Q: What surface of the target does this binder cover?

A: The target is a RidA family protein. The 91-residue minibinder lays its strands across a helix and a neighboring loop.

Q: Here is the target: MAITLVNPDGLPKIDVYRQVAVATGTKLVFIAGQVAWDAEGATVGEGDLAAQVEQCYLNIATALAEVGGSFDDVAKLNVHVVDWTPDKMPQLLEGIGRASAKLGGVTPAPPATLLGVAALDIPDHLVEIEAIAILN

And the starting binder: SDDSDVRVAELDFEVEGRDVRFIIVIMSPDSVLVLGQDLDKGEVLSMDSVESLGNGRFRFRFRFRDGDRYRLDLDASDDDPDDFDFRVFRE

Folding the sequences together gives this model.
């Protein structure tokens, strides 16, 4: 695994993600956007953004494990939240923190994009998170 | 969340006439995620450093965009989920 996270002096330093990820590897891994569902397709955490964020992270970890990776291999995250407002930031960060705790500690904070969206695949899903990883 | 070791603190305070919010997710006595916000401008604050002082105590150094530097010392060592002591210093 060869991902270097960089915060250039000319950009703000944000604790919850890094500005740049420089990745060297032989395999690009593209993970479909994960919504908050279990293996049977049932929604996890109805009406609960923090629980849904946590589940999206856990689903990404499941996808990575299948191909021999872990969250350390993630170079980019794209986060889509239905009807985003800044008031939802605590729930987003809580979900990330809960996932980090379950995944064995501090999850690397790769570059991330956060966007508000009007809707996802069904109304029950409040968040969708896409990951791009690199493996050797 | 009732079944989680994770604690969330939302600290609203004023620094030299600017309204600030810190969202702090405490994952363990030594592990934290933090985001600072300038509520007047709707902007995220630059977090120059995030330090664990041990035993549920943390130190955050932050600044406004191209502005003065500050330090927030957080004491979350009390197990009460709503009891967060903090102080802010200009550096």
């Amino acid at each position: 695994m060869a991902i270097t996270l960089v915060n250039p002096d000319g950009l703000p330093k944000i604790d919850v993600y890094r500005q740049v990820a420089v990745a060297t590897g032989t395999k690009l891994v593209f993970i479909a956007g994960q919504v908050a569902w279990d293996a049977e397709g049932a929604t996890v955490g109805e009406g609960d953004l923090a629980a849904q964020v946590e589940q999206c992270y856990l689903n990404i970890a499941t996808a990575l494990a299948e191909v021999g990776g872990s969250f350390d291999d993630v170079a980019k995250l794209n986060v889509h939240v239905v009807d985003w407002t800044p008031d939802k930031m605590p729930q987003l960060l809580e979900g990330i923190g809960r996932a980090s705790a379950k995944l064995g500690g501090v999850t690397p904070a790769p570059p991330a994009t956060l966007l508000g969206v009007a809707a996802l695949d069904i109304p029950d899903h409040l968040v969708e998170i896409e990951a791009i990883a690199i493996l050797n | 969340s009732d079944d989680s070791d994770v604690r969330v603190a939302e600290l609203d305070f004023e620094v030299e006439g600017r309204d600030v919010r810190f969202i702090i997710v405490i994952m363990s006595p030594d592990s934290v995620l933090v985001l600072g916000q300038d509520l007047d401008k709707g902007e995220v604050l630059s977090m120059d450093s995030v330090e664990s002082l041990g035993n549920g105590r943390f130190r955050f150094r932050f600044r406004f965009r191209d502005g003065d530097r500050y330090r927030l010392d957080l004491d979350a060592s009390d197990d009460d989920p709503d009891d967060f002591d903090f102080r802010v210093f200009r550096e």

How certain are the effects of mutating the binder?

A: Structures and outcomes alike are computed estimates that await experimental confirmation.

Q: What happens with Val6 to Thr, Glu10 to Trp, Ile23 to Trp and Val25 to Asn?

A: On the target helix, Val6 touches Arg98, Glu10 meets Pro90, Ile23 covers Met89, Pro90 and Leu93, and Val25 meets Leu93 and Glu94. Computed binding goes down sharply, and no reliable pose emerges. Added bulk and polarity probably disrupt a close hydrophobic fit.

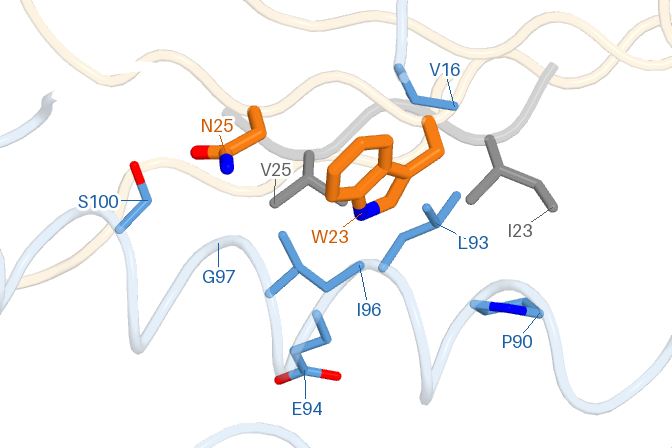
Binder Ile23 to Trp and Val25 to Asn, old side chains gray and new orange, with target residues including Pro90, Leu93 and Glu94 in blue. Throughout, dashed lines are the polar contacts of just the one model drawn; a bond that most other predictions lack is treated as absent in the text.

Q: And Leu33 to Met with Val44 to Pro?

A: Leu33 rests against target Ile96, and Val44 against Ile14. The pair is predicted to be beneficial and becomes the reference, the design that further mutations build on. Met33 also reaches target Val16 and Leu93, Pro44 keeps Ile14, and binder Ser46 leaves target Pro12. Methionine's flexible reach may help, though neither mutation is tested alone.

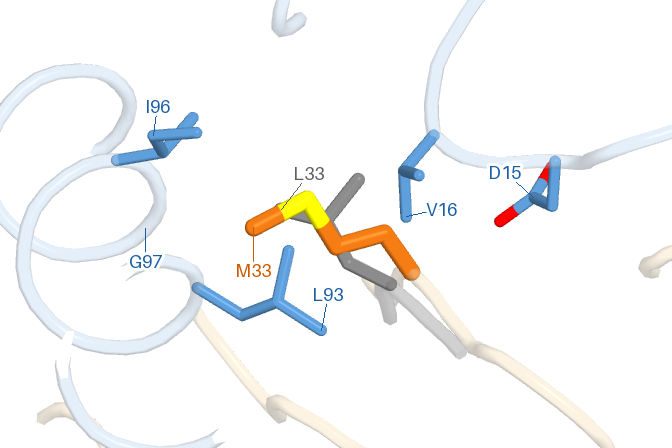
Binder Leu33 to Met near target Val16, Leu93 and Ile96.

Q: What about Asp3 to Pro, Ser4 to Asp, Met27 to Ile and Val50 to Ile?

A: Asp3 lies near the target's like-charged Glu54, Ser4 has no stable partner, Met27 touches target Gly97, and Val50 touches Asp15. Computed binding goes up, so all four join the reference. Pro3 lies against target Arg98 and Lys102, with a backbone hydrogen bond to Arg98, which also forms a salt bridge with Asp4. Ile27 adds target Ala101, and Ile50 keeps Asp15. Binder Ser1 bonds to Ala101 backbone to backbone and Val6 gains Gly97, while Met33 loses Val16. Trading repulsion for attraction plausibly anchors the binder's N-terminus.

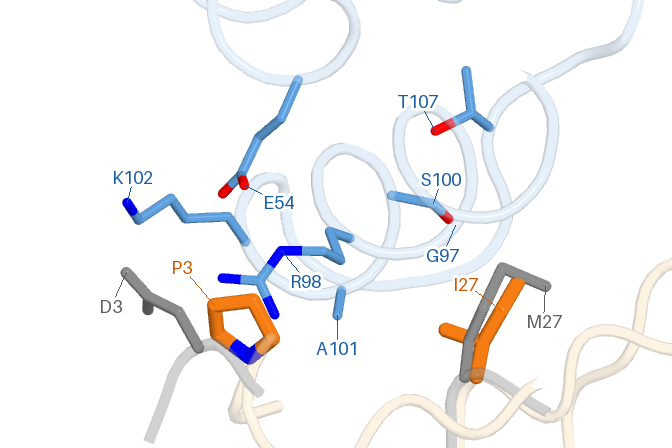
Binder Asp3 to Pro and Met27 to Ile near target Glu54, Arg98, Ala101 and Lys102.

Q: How do Met33 to Arg, Pro44 to Asn, Leu45 to Phe and Ile50 to Arg fare?

A: Met33, Pro44 and Ile50 contact target Ile96, Ile14 and Asp15 respectively, while Leu45 grazes Lys13 and Ile14. This is a far poorer predicted binder. Arg50 gains a salt bridge to Asp15, but positions 33 and 44 lose their hydrophobic packing, which probably costs more.

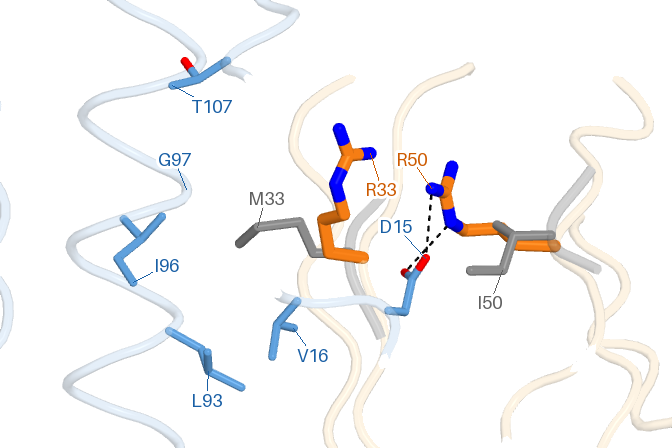
Binder Met33 to Arg and Ile50 to Arg near target Asp15 and Ile96.

Q: Asp2 to Asn with Ser77 to Thr?

A: Asp2 only brushes target Ala101, and Ser77 has no lasting contact. The trial is predicted to be neutral, so the reference stays. Both positions remain peripheral, although binder Ser1 now also rests against Ala101.

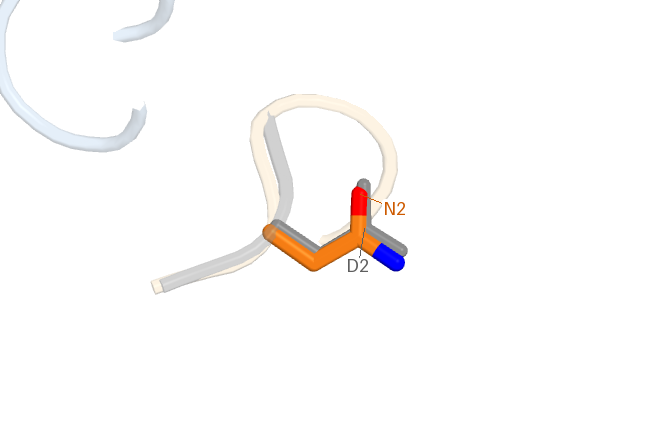
Binder Asp2 to Asn, with no target residue close enough to draw.

Q: What follows from Glu10 to Ala, Val34 to Ala, Pro44 to Lys and Ser46 to Arg?

A: Glu10, Val34 and Pro44 lie against target Pro90, Asp15 and Ile14, and Ser46 hydrogen-bonds to the Lys13 backbone. Computed binding goes down steeply. Both alanines lose their packing and Arg46 loses the hydrogen bond. These losses seem to outweigh gains such as a backbone bond between binder Asp48 and target Lys13.

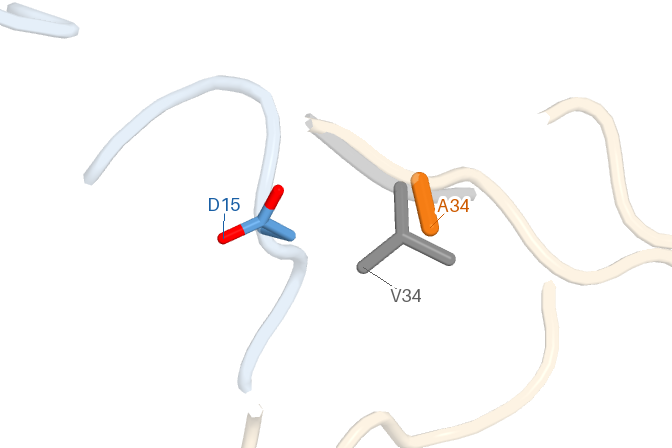
Binder Val34 to Ala beside target Asp15.

Q: And Met47 to Phe with Arg87 to Glu?

A: Met47 pairs its backbone with that of target Lys13, while Arg87 has no regular partner. Computed binding is essentially unchanged. Phe47 keeps the bond, presumably because it needs no particular side chain.

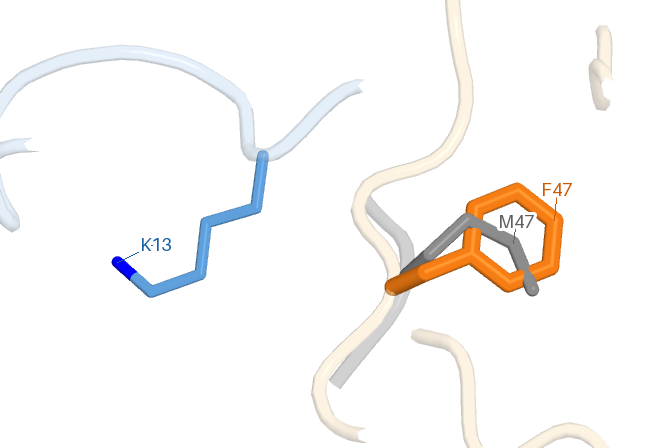
Binder Met47 to Phe beside target Lys13.

Q: What if Met47 to Phe comes with Glu10 to Val?

A: In the reference, Met47 bonds to target Lys13 and Glu10 touches Pro90. This too is predicted to be neutral and is not kept. Both contacts survive, suggesting that position 10 supplies packing more than charge.

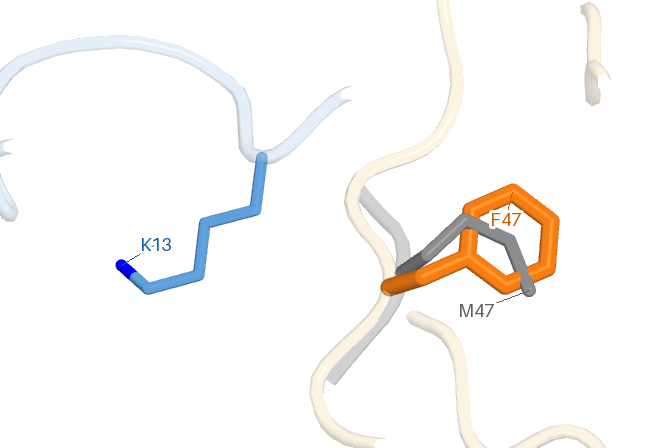
Binder Met47 to Phe with target Lys13.

Q: How about Val6 to Phe, Ile23 to Tyr, Ile27 to Thr and Val34 to Arg?

A: The first three line the target helix between Met89 and Ala101, and Val34 holds target Asp15. The set is predicted to be strongly deleterious. The binder cannot be placed with confidence, so crowding by the aromatic rings is only a guess.

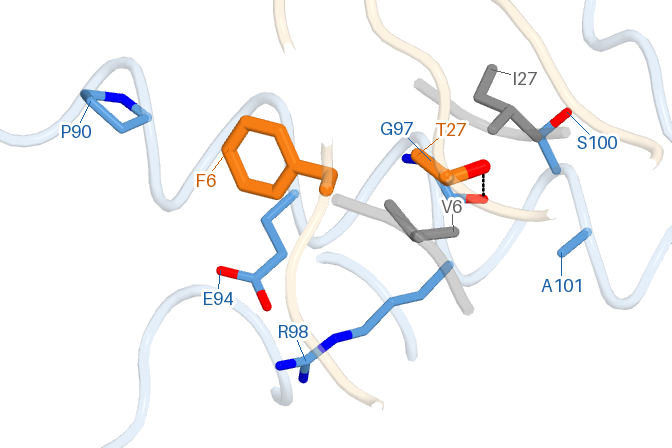
Binder Val6 to Phe and Ile27 to Thr near target Gly97, Arg98 and Ala101.

Q: Val8 to His, Ile27 to Phe, Met33 to His and Val34 to Asn?

A: Val8 meets target Glu94, Ile27 meets Gly97 and Ala101, Met33 meets Ile96, and Val34 meets Asp15. Computed binding goes far down, with no dependable pose to inspect. Rings and polar groups may fit poorly where aliphatic side chains sit.

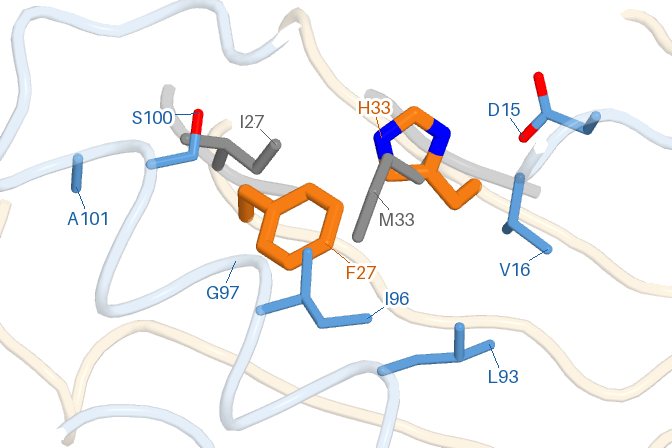
Binder Met33 to His and Ile27 to Phe near target Ile96, Gly97 and Ala101.

Q: What do Val32 to Gly and Ser46 to Ala do?

A: Val32 skims target Asp15, and Ser46 bonds to the Lys13 backbone. The result is a poorer predicted binder, even though binder Met33 regains target Val16. Alanine lacks the bonding hydroxyl and glycine can loosen a strand, so either could be responsible.

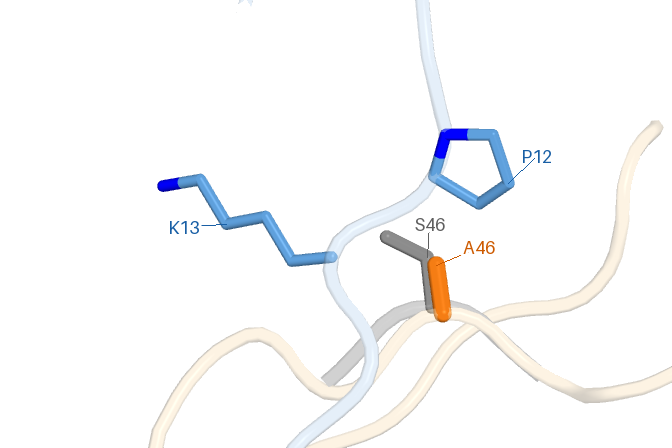
Binder Ser46 to Ala near target Pro12 and Lys13.

Q: And Met47 to Phe with Asp79 to Pro?

A: Met47 has its backbone bond to target Lys13, and Asp79 sits in a loop without stable target contact. Computed binding holds level, and the reference stands. The bond persists and Pro79 adds no contact, which likely explains the tie.

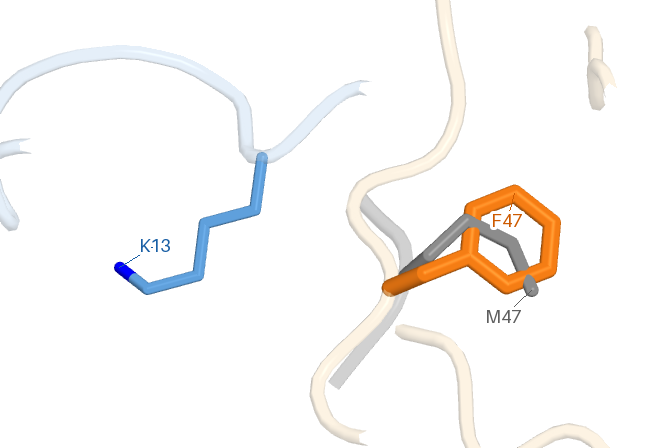
Binder Met47 to Phe next to target Lys13.

Q: What about Asp2 to Pro, Glu10 to Gln, Met33 to Ser and Ile50 to Val?

A: Asp2 grazes target Ala101, and the others contact Pro90, Ile96 and Asp15 respectively. The combination is predicted to be deleterious. Val50 keeps Asp15, but Ser33 no longer reaches Ile96 and Gln10 hardly meets Pro90. The binder's N-terminus also loses its bonds to target Arg98 and Ala101, so the cost is probably shared.

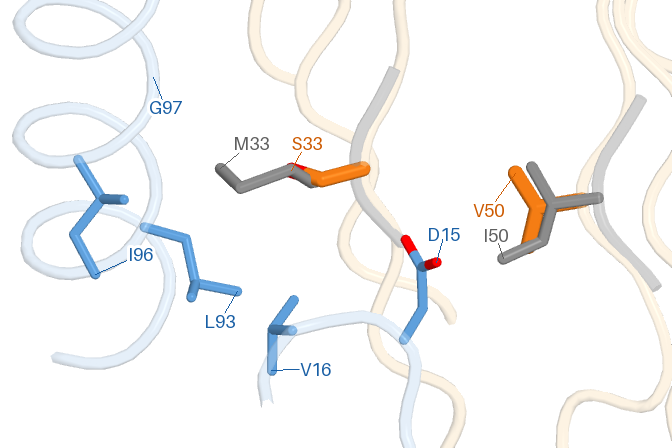
Binder Met33 to Ser and Ile50 to Val near target Asp15, Val16 and Ile96.

Q: Val6 to Met with Glu10 to Asp?

A: Val6 sits against target Gly97 and Arg98, and Glu10 against Pro90. Computed binding goes down. Met6 adds target Glu94, but the shorter Asp10 scarcely reaches Pro90, and the same N-terminal bonds disappear. The longer methionine may displace that loop.

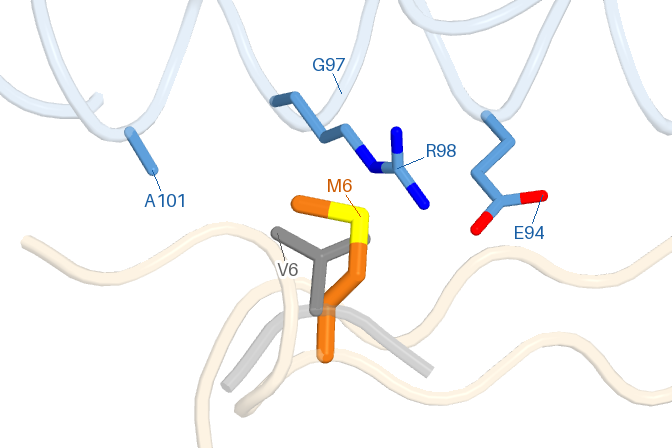
Binder Val6 to Met near target Glu94, Gly97 and Arg98.

Q: How do Ile26 to Val and Gly56 to Asn compare?

A: Neither residue consistently touches the target. The mutations are predicted to be neutral and are not retained. Their replacements make no steady contact either, the likely reason.

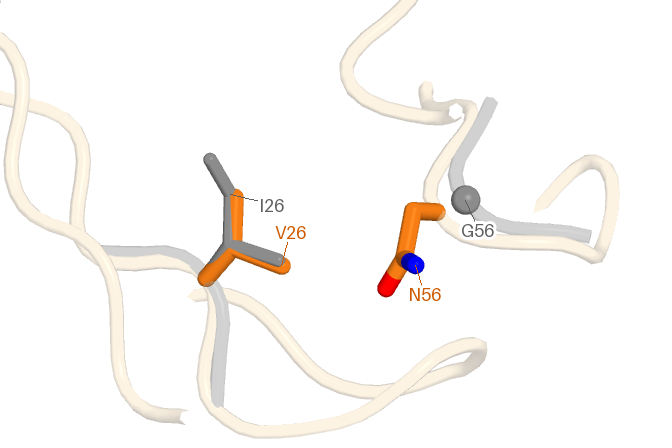
Binder Ile26 to Val and Gly56 to Asn, with no target residue near enough to show.

Q: And Pro3 to Asp, Val8 to Arg, Leu35 to Arg and Ser46 to Thr?

A: Pro3 contacts target Arg98 and Lys102, Val8 meets Glu94, Leu35 covers Met89 and Leu93, and Ser46 bonds to Lys13. This makes a much poorer predicted binder. Asp3 and Arg8 form salt bridges with target Lys102 and Glu94, but Asp3 also nears Glu54, Arg35 loses Leu93, and the hydrogen bond at 46 and the reference's N-terminal bonds vanish. The new charge pairs apparently cannot compensate.

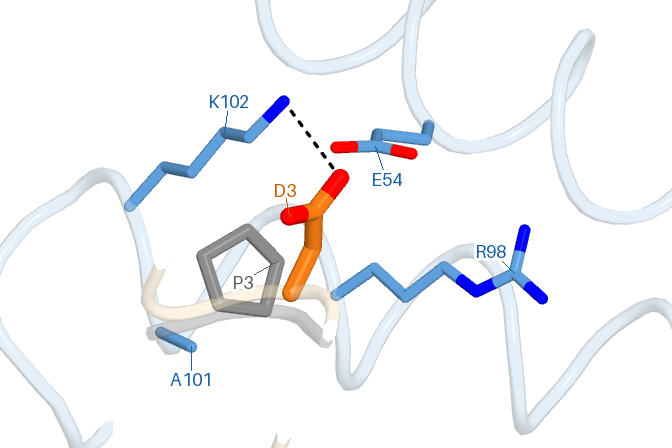
Binder Pro3 to Asp near target Glu54, Arg98 and Lys102.

Q: Which design is best overall?

A: The reference carrying Asp3 to Pro, Ser4 to Asp, Met27 to Ile, Leu33 to Met, Val44 to Pro and Val50 to Ile is a far better predicted binder than the start, with a confidently modelled interface.

Its sequence is: SDPDDVRVAELDFEVEGRDVRFIIVIISPDSVMVLGQDLDKGEPLSMDSIESLGNGRFRFRFRFRDGDRYRLDLDASDDDPDDFDFRVFRE

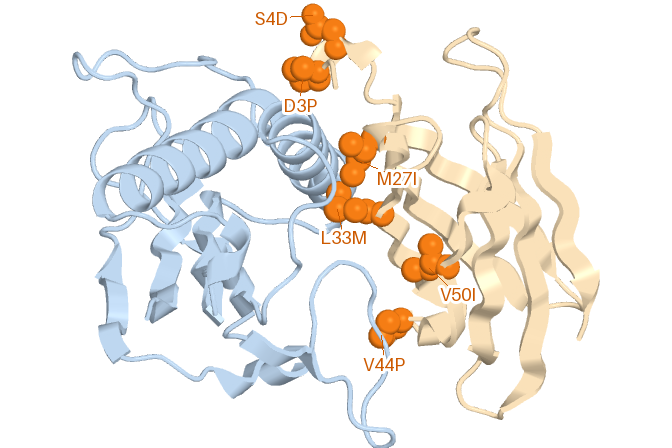
The final complex, with the target pale blue, the binder pale orange and side chains that differ from the start as orange spheres.

Q: What does this target want from a binder?

A: The predictions favor aliphatic side chains at binder positions 6, 8, 23, 25, 27, 33 and 35, covering the target helix around Leu93, Ile96 and Gly97, with Glu or Val at 10 reaching Pro90. They favor binder Pro3 and Asp4 at target Arg98. Along target Lys13 to Asp15, they favor nonpolar packing from binder positions 34, 44 and 50, a serine hydroxyl at 46 and a backbone bond from 47, where Met or Phe serves.

Because the mutations come in groups, individual roles remain inferences. Still, the predictions argue against aromatic, charged or small polar residues in the hydrophobic center, an acid near target Glu54, and salt bridges gained at the expense of packing.